Interviewer: A tryptophan sits in a loop of our target, a Holliday junction resolvase from Nitrososphaerota, and an antibody Fv is modelled against the surface around it.

The target sequence is: MSYKRGRRLEYEVRDLFASRGWLVVRAAGSKPVDLVCIKGGQAVLVECKYNDRPSHEELEKLSEVSRVSGAKVLLAVRPKYGRLRILDPWTREEYALL

The starting Fv is: VH: EVQLVQSGPELKKPGASVKVSCKASGYTYKFDYINWVRQAPGQGLEWMGWILIFNLALTYADDFKGRFVFSLDTSVSTAYLQISSLKAEDTAVYYCERHYYTSNWGQGTLVTVSS VL: DIQVTQSPSSLSASVGDRVTITCITSTDVLNYLNWYQQKPGKVPKLLISGASSLQPGVPSRFSGSGSGTDFTLTISSLQPEDVATYYCLQDWQAPWTFGQGTKVEIK

How should we read the comparisons?

Designer: All structures and binding effects here come from computation, with nothing measured. Each trial mutates the template, meaning the best design so far. Numbering is sequential along each chain. Antibody residues are marked heavy or light, and unmarked ones belong to the target. At the start, the heavy chain gathers around that tryptophan, W90, while the light chain meets R53, R85 and R92.

Interviewer: What happens with heavy F31N, heavy Y101H and light W92M?

Designer: Predicted binding is much weaker. In the template, heavy F31 rests on L59, E60 and W90, heavy Y101 on H56, and light W92 on L87 and R92. Shrinking three aromatic side chains may remove too much contact surface, but the variant has no reliable pose to inspect.

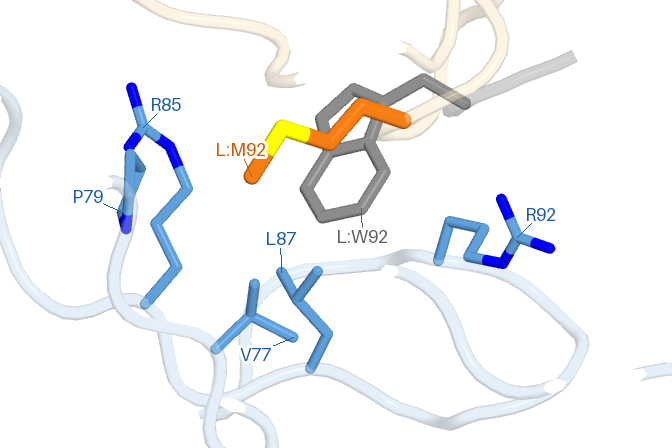
Light W92M near V77, P79, R85, L87 and R92, with the old side chain gray, the new one orange and target residues blue. These views use one predicted model apiece and draw its polar contacts as dashes; some don't hold up in repeat predictions, and the text doesn't count them.

Interviewer: How about heavy Y101L, light L30V and light D91Y?

Designer: This is a far poorer predicted binder, and its placement is uncertain. The mutations alter contacts with H56 and P79, and tyrosine cannot reproduce the salt bridge from light D91 to R53. That lost charge is one plausible cause.

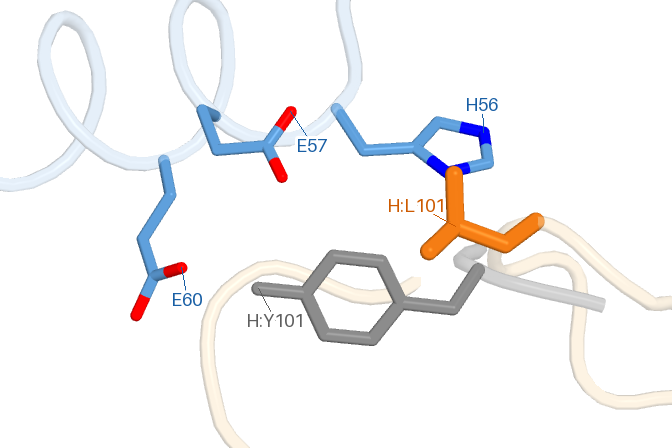
Heavy Y101L, laid onto the template's pose, near H56, E57 and E60.

Interviewer: And heavy F31H, heavy Y101V and light L30I?

Designer: Predicted binding is much stronger, so this becomes the template. The pose shifts. Heavy H31 keeps W90 and exchanges L59 and E60 for S63, a polar neighbour that may suit histidine. Heavy V101 still meets H56. Light I30, in CDR-L1, adds N51 and D52 to the leucine's contact with P79, suggesting a closer fit to that loop. The three share the credit.

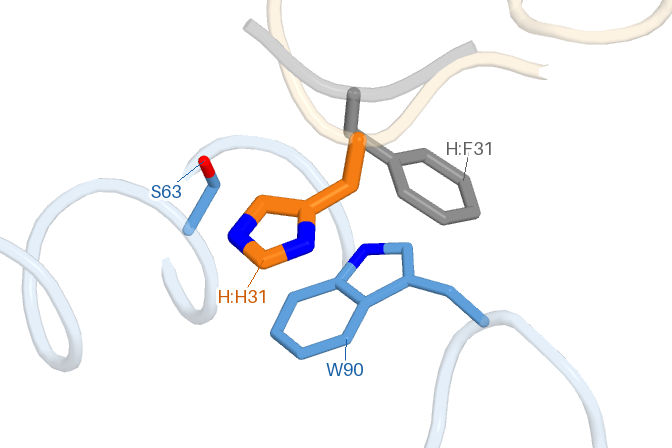
Heavy F31H beside S63 and W90, with the old binder laid onto the new pose.

Interviewer: What do heavy L52Y, light I30P and light G50Y do?

Designer: They make predicted binding far weaker, and no convincing pose emerges. Heavy L52 and light G50 only graze T91 and R53, respectively, so tyrosines might crowd those spots. Proline also replaces light I30 and could distort its loop.

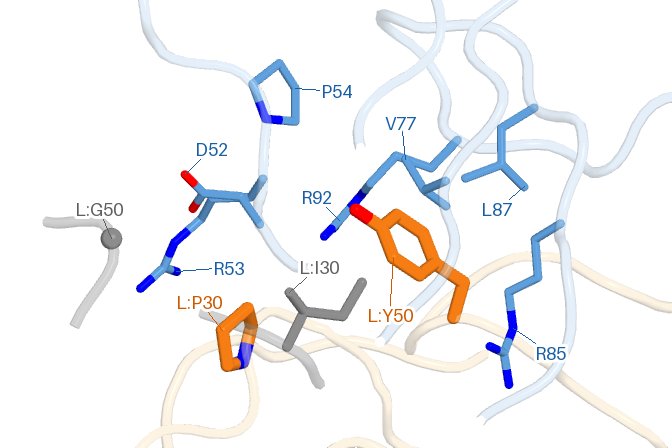
Light I30P and light G50Y, with target residues including D52, R53 and P54.

Interviewer: Where do heavy Y100P, light D28T and light I30L lead?

Designer: To a much poorer predicted binder, in a shifted pose. Heavy Y100, in CDR-H3, loses its hydrogen bond to E60, and light 28 stays peripheral. Light L30 reaches only P79, while light N31 loses a hydrogen bond to D52. Isoleucine's shape may matter here, beyond its hydrophobicity.

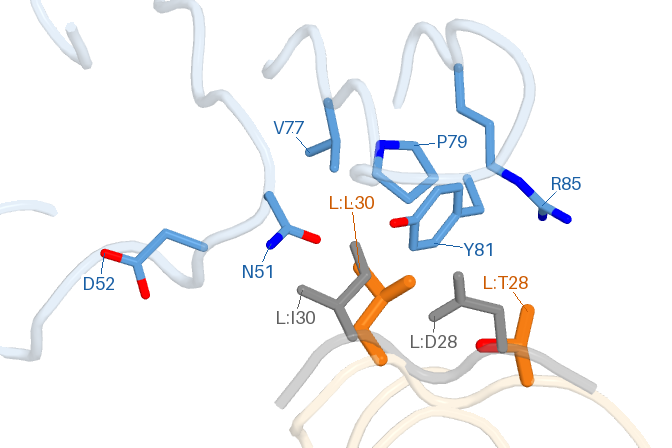
Light I30L and light D28T near N51, D52, P79, Y81 and R85.

Interviewer: Suppose light I30L comes with light Y32T and light N34V.

Designer: Predicted binding is far weaker. The leucine misses N51. Light Y32 lies against both R53 and R92, whereas threonine reaches only R53, and light V34 gives up a faint R53 contact. As the pose moves, the salt bridge from light D91 to R53 breaks too, so the hold on both arginines seems to loosen.

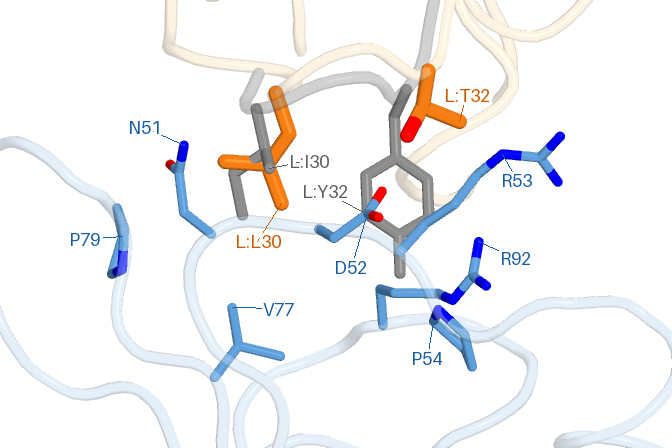
Light I30L and light Y32T near N51, D52, R53, P79 and R92.

Interviewer: What of heavy Y33L, heavy Y100R and light Y32S?

Designer: The result is a poorer predicted binder, though by a smaller margin. Heavy R100 gains a salt bridge to E60 and contacts with H56 in a shifted pose. However, heavy L33 loses the tyrosine's packing and hydrogen bond at W90, and light S32 only brushes R53. Losing two rings apparently outweighs the new charge pair.

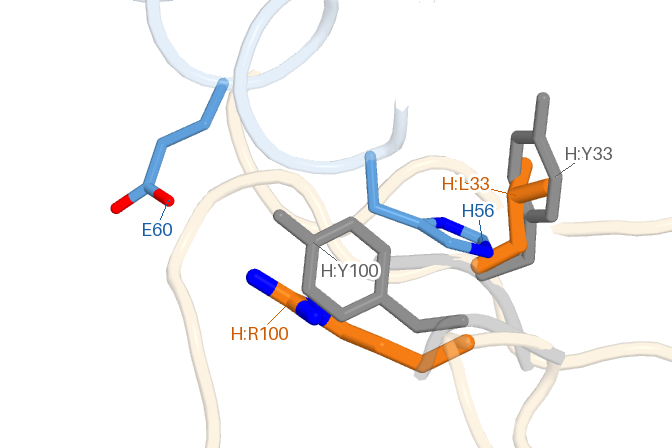
Heavy Y100R and heavy Y33L with H56 and E60, the old binder laid onto the new pose.

Interviewer: How do heavy Y33R and light D28S fare?

Designer: Predicted binding is much weaker. Arginine keeps the hydrogen bond to the W90 backbone but not the packing, and light S28 loses marginal contacts with P79 and Y81. The pose shifts, taking heavy H31 off W90 as well. That hydrogen bond seems insufficient by itself.

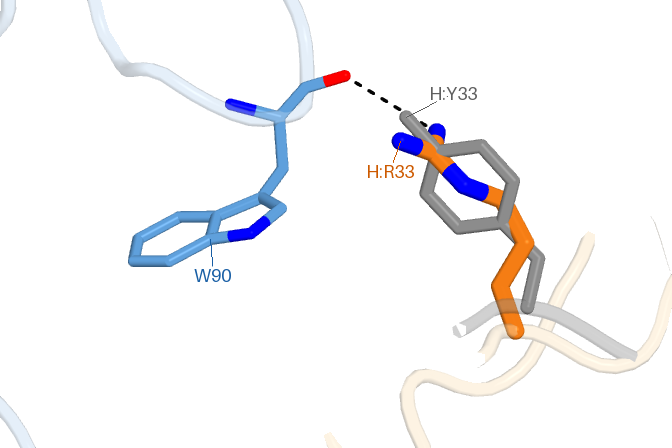
Heavy Y33R beside W90, with the old binder laid onto the new pose.

Interviewer: Take heavy Y33I, heavy Y100F and light Y32M.

Designer: That gives a far poorer predicted binder, with no dependable pose. The rings facing W90 and the two arginines are gone, as is the hydroxyl available to E60. Which loss matters most is unclear.

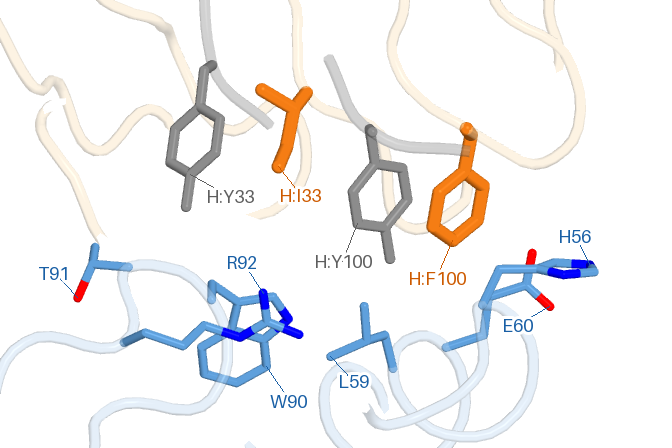
Heavy Y100F and heavy Y33I near H56, L59, E60, W90, T91 and R92.

Interviewer: What about heavy H31L, light D28Y and light I30A?

Designer: Predicted binding is far weaker, and the Fv finds no settled position. Leucine lacks the polar ring that meets S63 and W90, alanine is probably too short to span N51, D52 and P79, and tyrosine adds bulk at the rim.

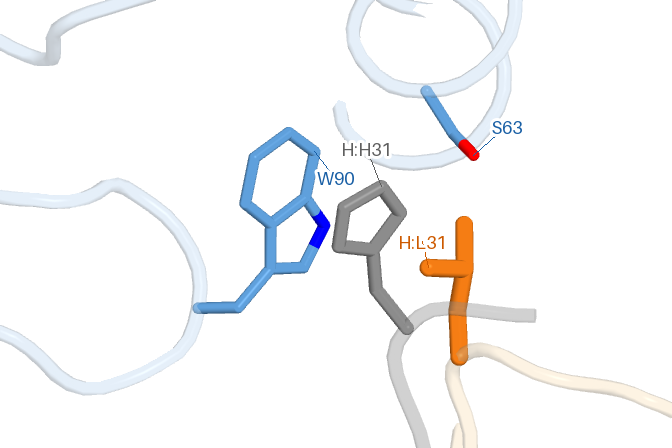
Heavy H31L, laid onto the template's pose, beside S63 and W90.

Interviewer: And heavy Y100L with light Y32M and light L33D?

Designer: This variant is a much poorer predicted binder, without a trustworthy pose. It replaces the tyrosines that meet E60 and the arginine pair. Light L33 has no stable target contact, but that position usually points inward, where a charge could unsettle CDR-L1.

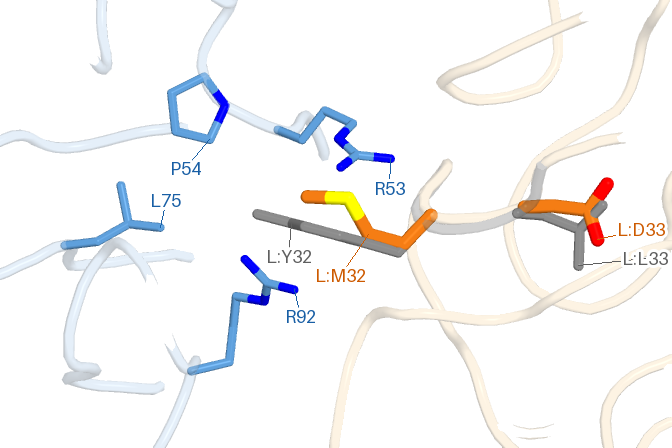
Light Y32M and light L33D, laid onto the template's pose, near R53, P54, L75 and R92.

Interviewer: What comes of heavy Y33F and heavy L56G?

Designer: Predicted binding is stronger, and both mutations enter the template. The contacts don't explain why. Heavy F33 loses the hydrogen bond and only skims W90, while heavy 56, in CDR-H2, has no lasting target contact before or after. The hydroxyl at least appears dispensable in this pairing.

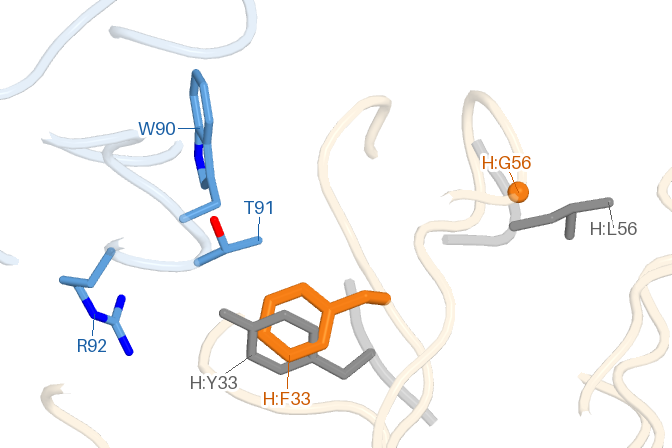
Heavy Y33F and heavy L56G near W90, T91 and R92.

Interviewer: How about light I30W and light Y32F?

Designer: Together they make a far poorer predicted binder that cannot be placed with confidence. Tryptophan may be too large for the isoleucine's spot by N51, D52 and P79. Phenylalanine keeps a ring for R53 and R92, but any cost of losing the hydroxyl is hidden by the other mutation.

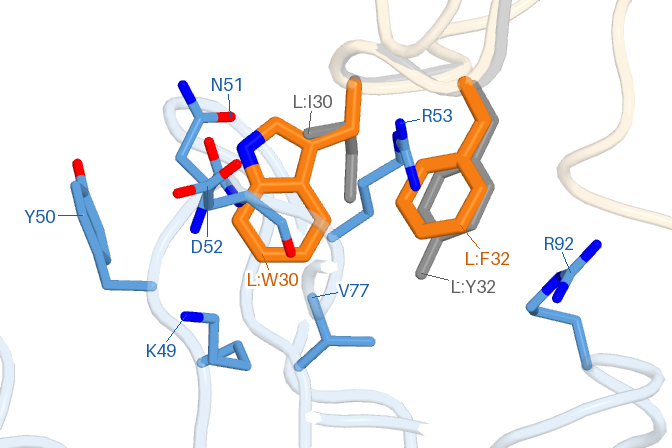
Light I30W and light Y32F, laid onto the template's pose, near N51, D52, R53 and R92.

Interviewer: What do heavy H31F and light Q93R give?

Designer: Much weaker predicted binding. In this template, heavy H31 hydrogen-bonds to S63, which phenylalanine cannot do, although it packs against S66 and W90. Light Q93 hydrogen-bonds to R85 and the R92 backbone. Arginine loses both bonds and brings positive charge close to R83 and R85, probably causing repulsion.

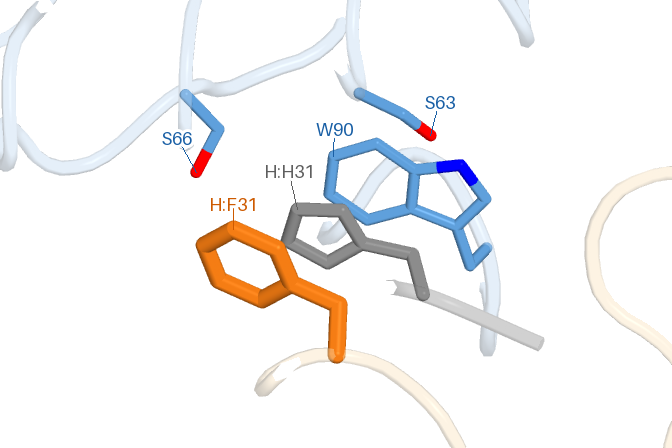
Heavy H31F beside S63, S66 and W90.

Interviewer: Consider heavy Y29Q, light G50E and light D91S.

Designer: Predicted binding is far weaker. Light E50 gains contact with R53 and a hydrogen bond to H56, and light S91 keeps the backbone bond to R92. But heavy Q29 loses the tyrosine's packing on E60 and S63, and serine removes a negative charge near the arginines. Either loss could outweigh the gains.

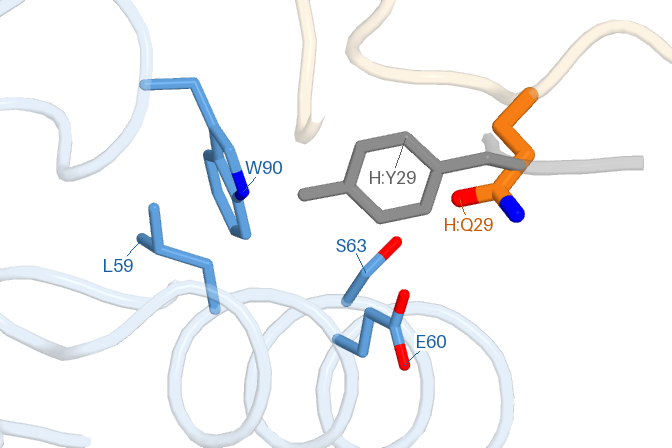
Heavy Y29Q near L59, E60, S63 and W90.

Interviewer: And heavy Y29R with light Y32H?

Designer: The pair yields a much poorer predicted binder, with an unresolved pose. Arginine might be expected to suit E60, but it replaces a ring resting there and on S63. Histidine offers R53 and R92 less surface than tyrosine does.

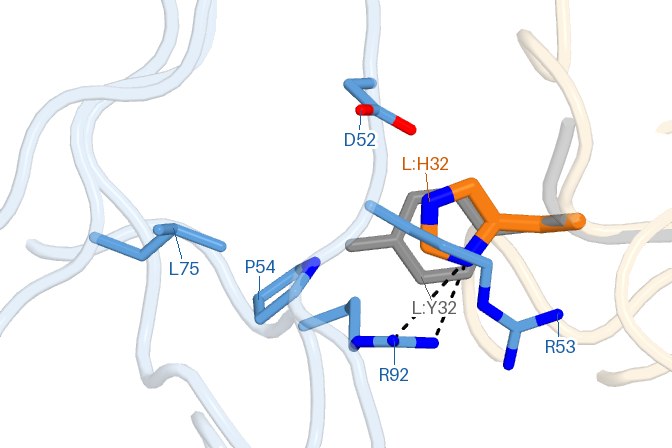
Light Y32H near D52, R53, P54, L75 and R92.

Interviewer: What happens with light Y32R, light S49T and light G50S?

Designer: Predicted binding is much weaker. Light R32 still touches R53, but now sets a positive charge beside both R53 and R92, a likely source of repulsion. Light T49 and light S50 make no consistent contact. The pose shifts, breaking the hydrogen bonds from light N31 to D52 and heavy H31 to S63.

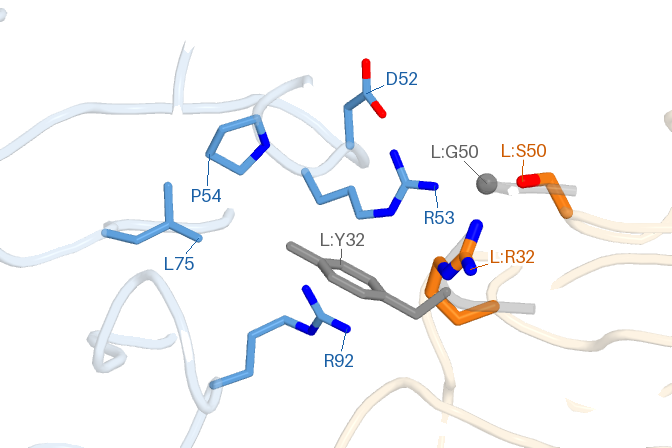
Light Y32R and light G50S near D52, R53, P54, L75 and R92.

Interviewer: How do heavy L58T, heavy Y100G and light S49I compare?

Designer: They give a better predicted binder, which becomes the template. Light I49, a framework residue, packs against R53 where serine had no steady contact. Heavy 58 stays off the target. Glycine gives up heavy Y100's contacts, which in the previous template involve H56, L59 and R92, and a few others go too. In exchange, heavy V101 reaches E60, heavy H31 reaches S66, and light Y32 hydrogen-bonds to the D52 backbone. Removing the ring may let its neighbours settle, though no mutation is tested alone.

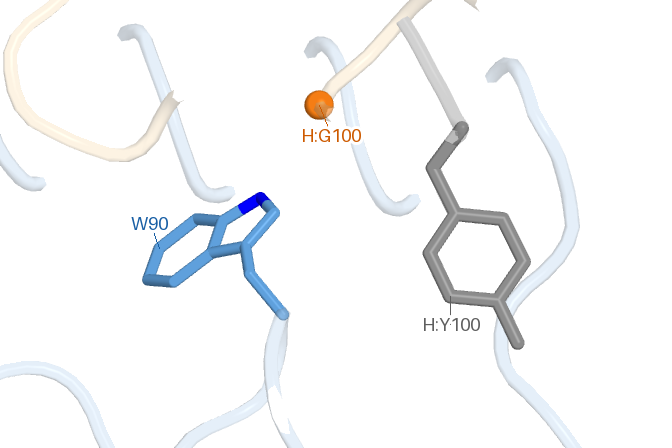
Heavy Y100G with W90, the old binder laid onto the new pose.

Interviewer: Which design is best overall?

Designer: That one. It is a far better predicted binder than the start, with a confidently modelled interface. It carries heavy F31H, Y33F, L56G, L58T, Y100G and Y101V, plus light L30I and S49I.

Its sequence is: VH: EVQLVQSGPELKKPGASVKVSCKASGYTYKHDFINWVRQAPGQGLEWMGWILIFNGATTYADDFKGRFVFSLDTSVSTAYLQISSLKAEDTAVYYCERHGVTSNWGQGTLVTVSS VL: DIQVTQSPSSLSASVGDRVTITCITSTDVINYLNWYQQKPGKVPKLLIIGASSLQPGVPSRFSGSGSGTDFTLTISSLQPEDVATYYCLQDWQAPWTFGQGTKVEIK

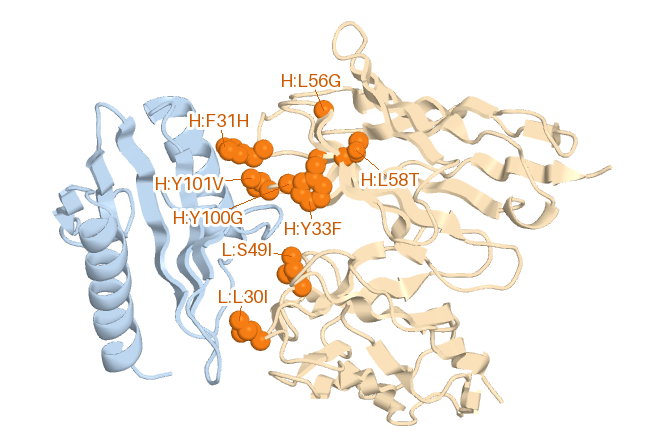
The whole final complex, with the target pale blue, the binder pale orange and side chains that differ from the start as orange spheres.

Interviewer: So what does this target want from a binder?

Designer: The predictions favor rings around W90 and T91, supplied by heavy H31, F33 and W50, with the histidine also hydrogen-bonding to a helix serine, now S66. Heavy Y29 covers S63. Against H56, L59 and E60, they favor a compact valine at heavy 101, with glycine beside it.

For R53 and R92, they favor tyrosine at light 32, a negative charge at light 91, and hydrophobic packing from light I49 and light W92. Light I30 fits the N51, D52 and P79 patch, while light N31 and light N34 add hydrogen bonds to D52 and R53, respectively.

Because the mutations come in groups, these preferences are inferences. The predictions argue against positive charge at light 32 or 93, losing the ring at heavy 29 or 33, and replacing light I30, light Y32 or light D91.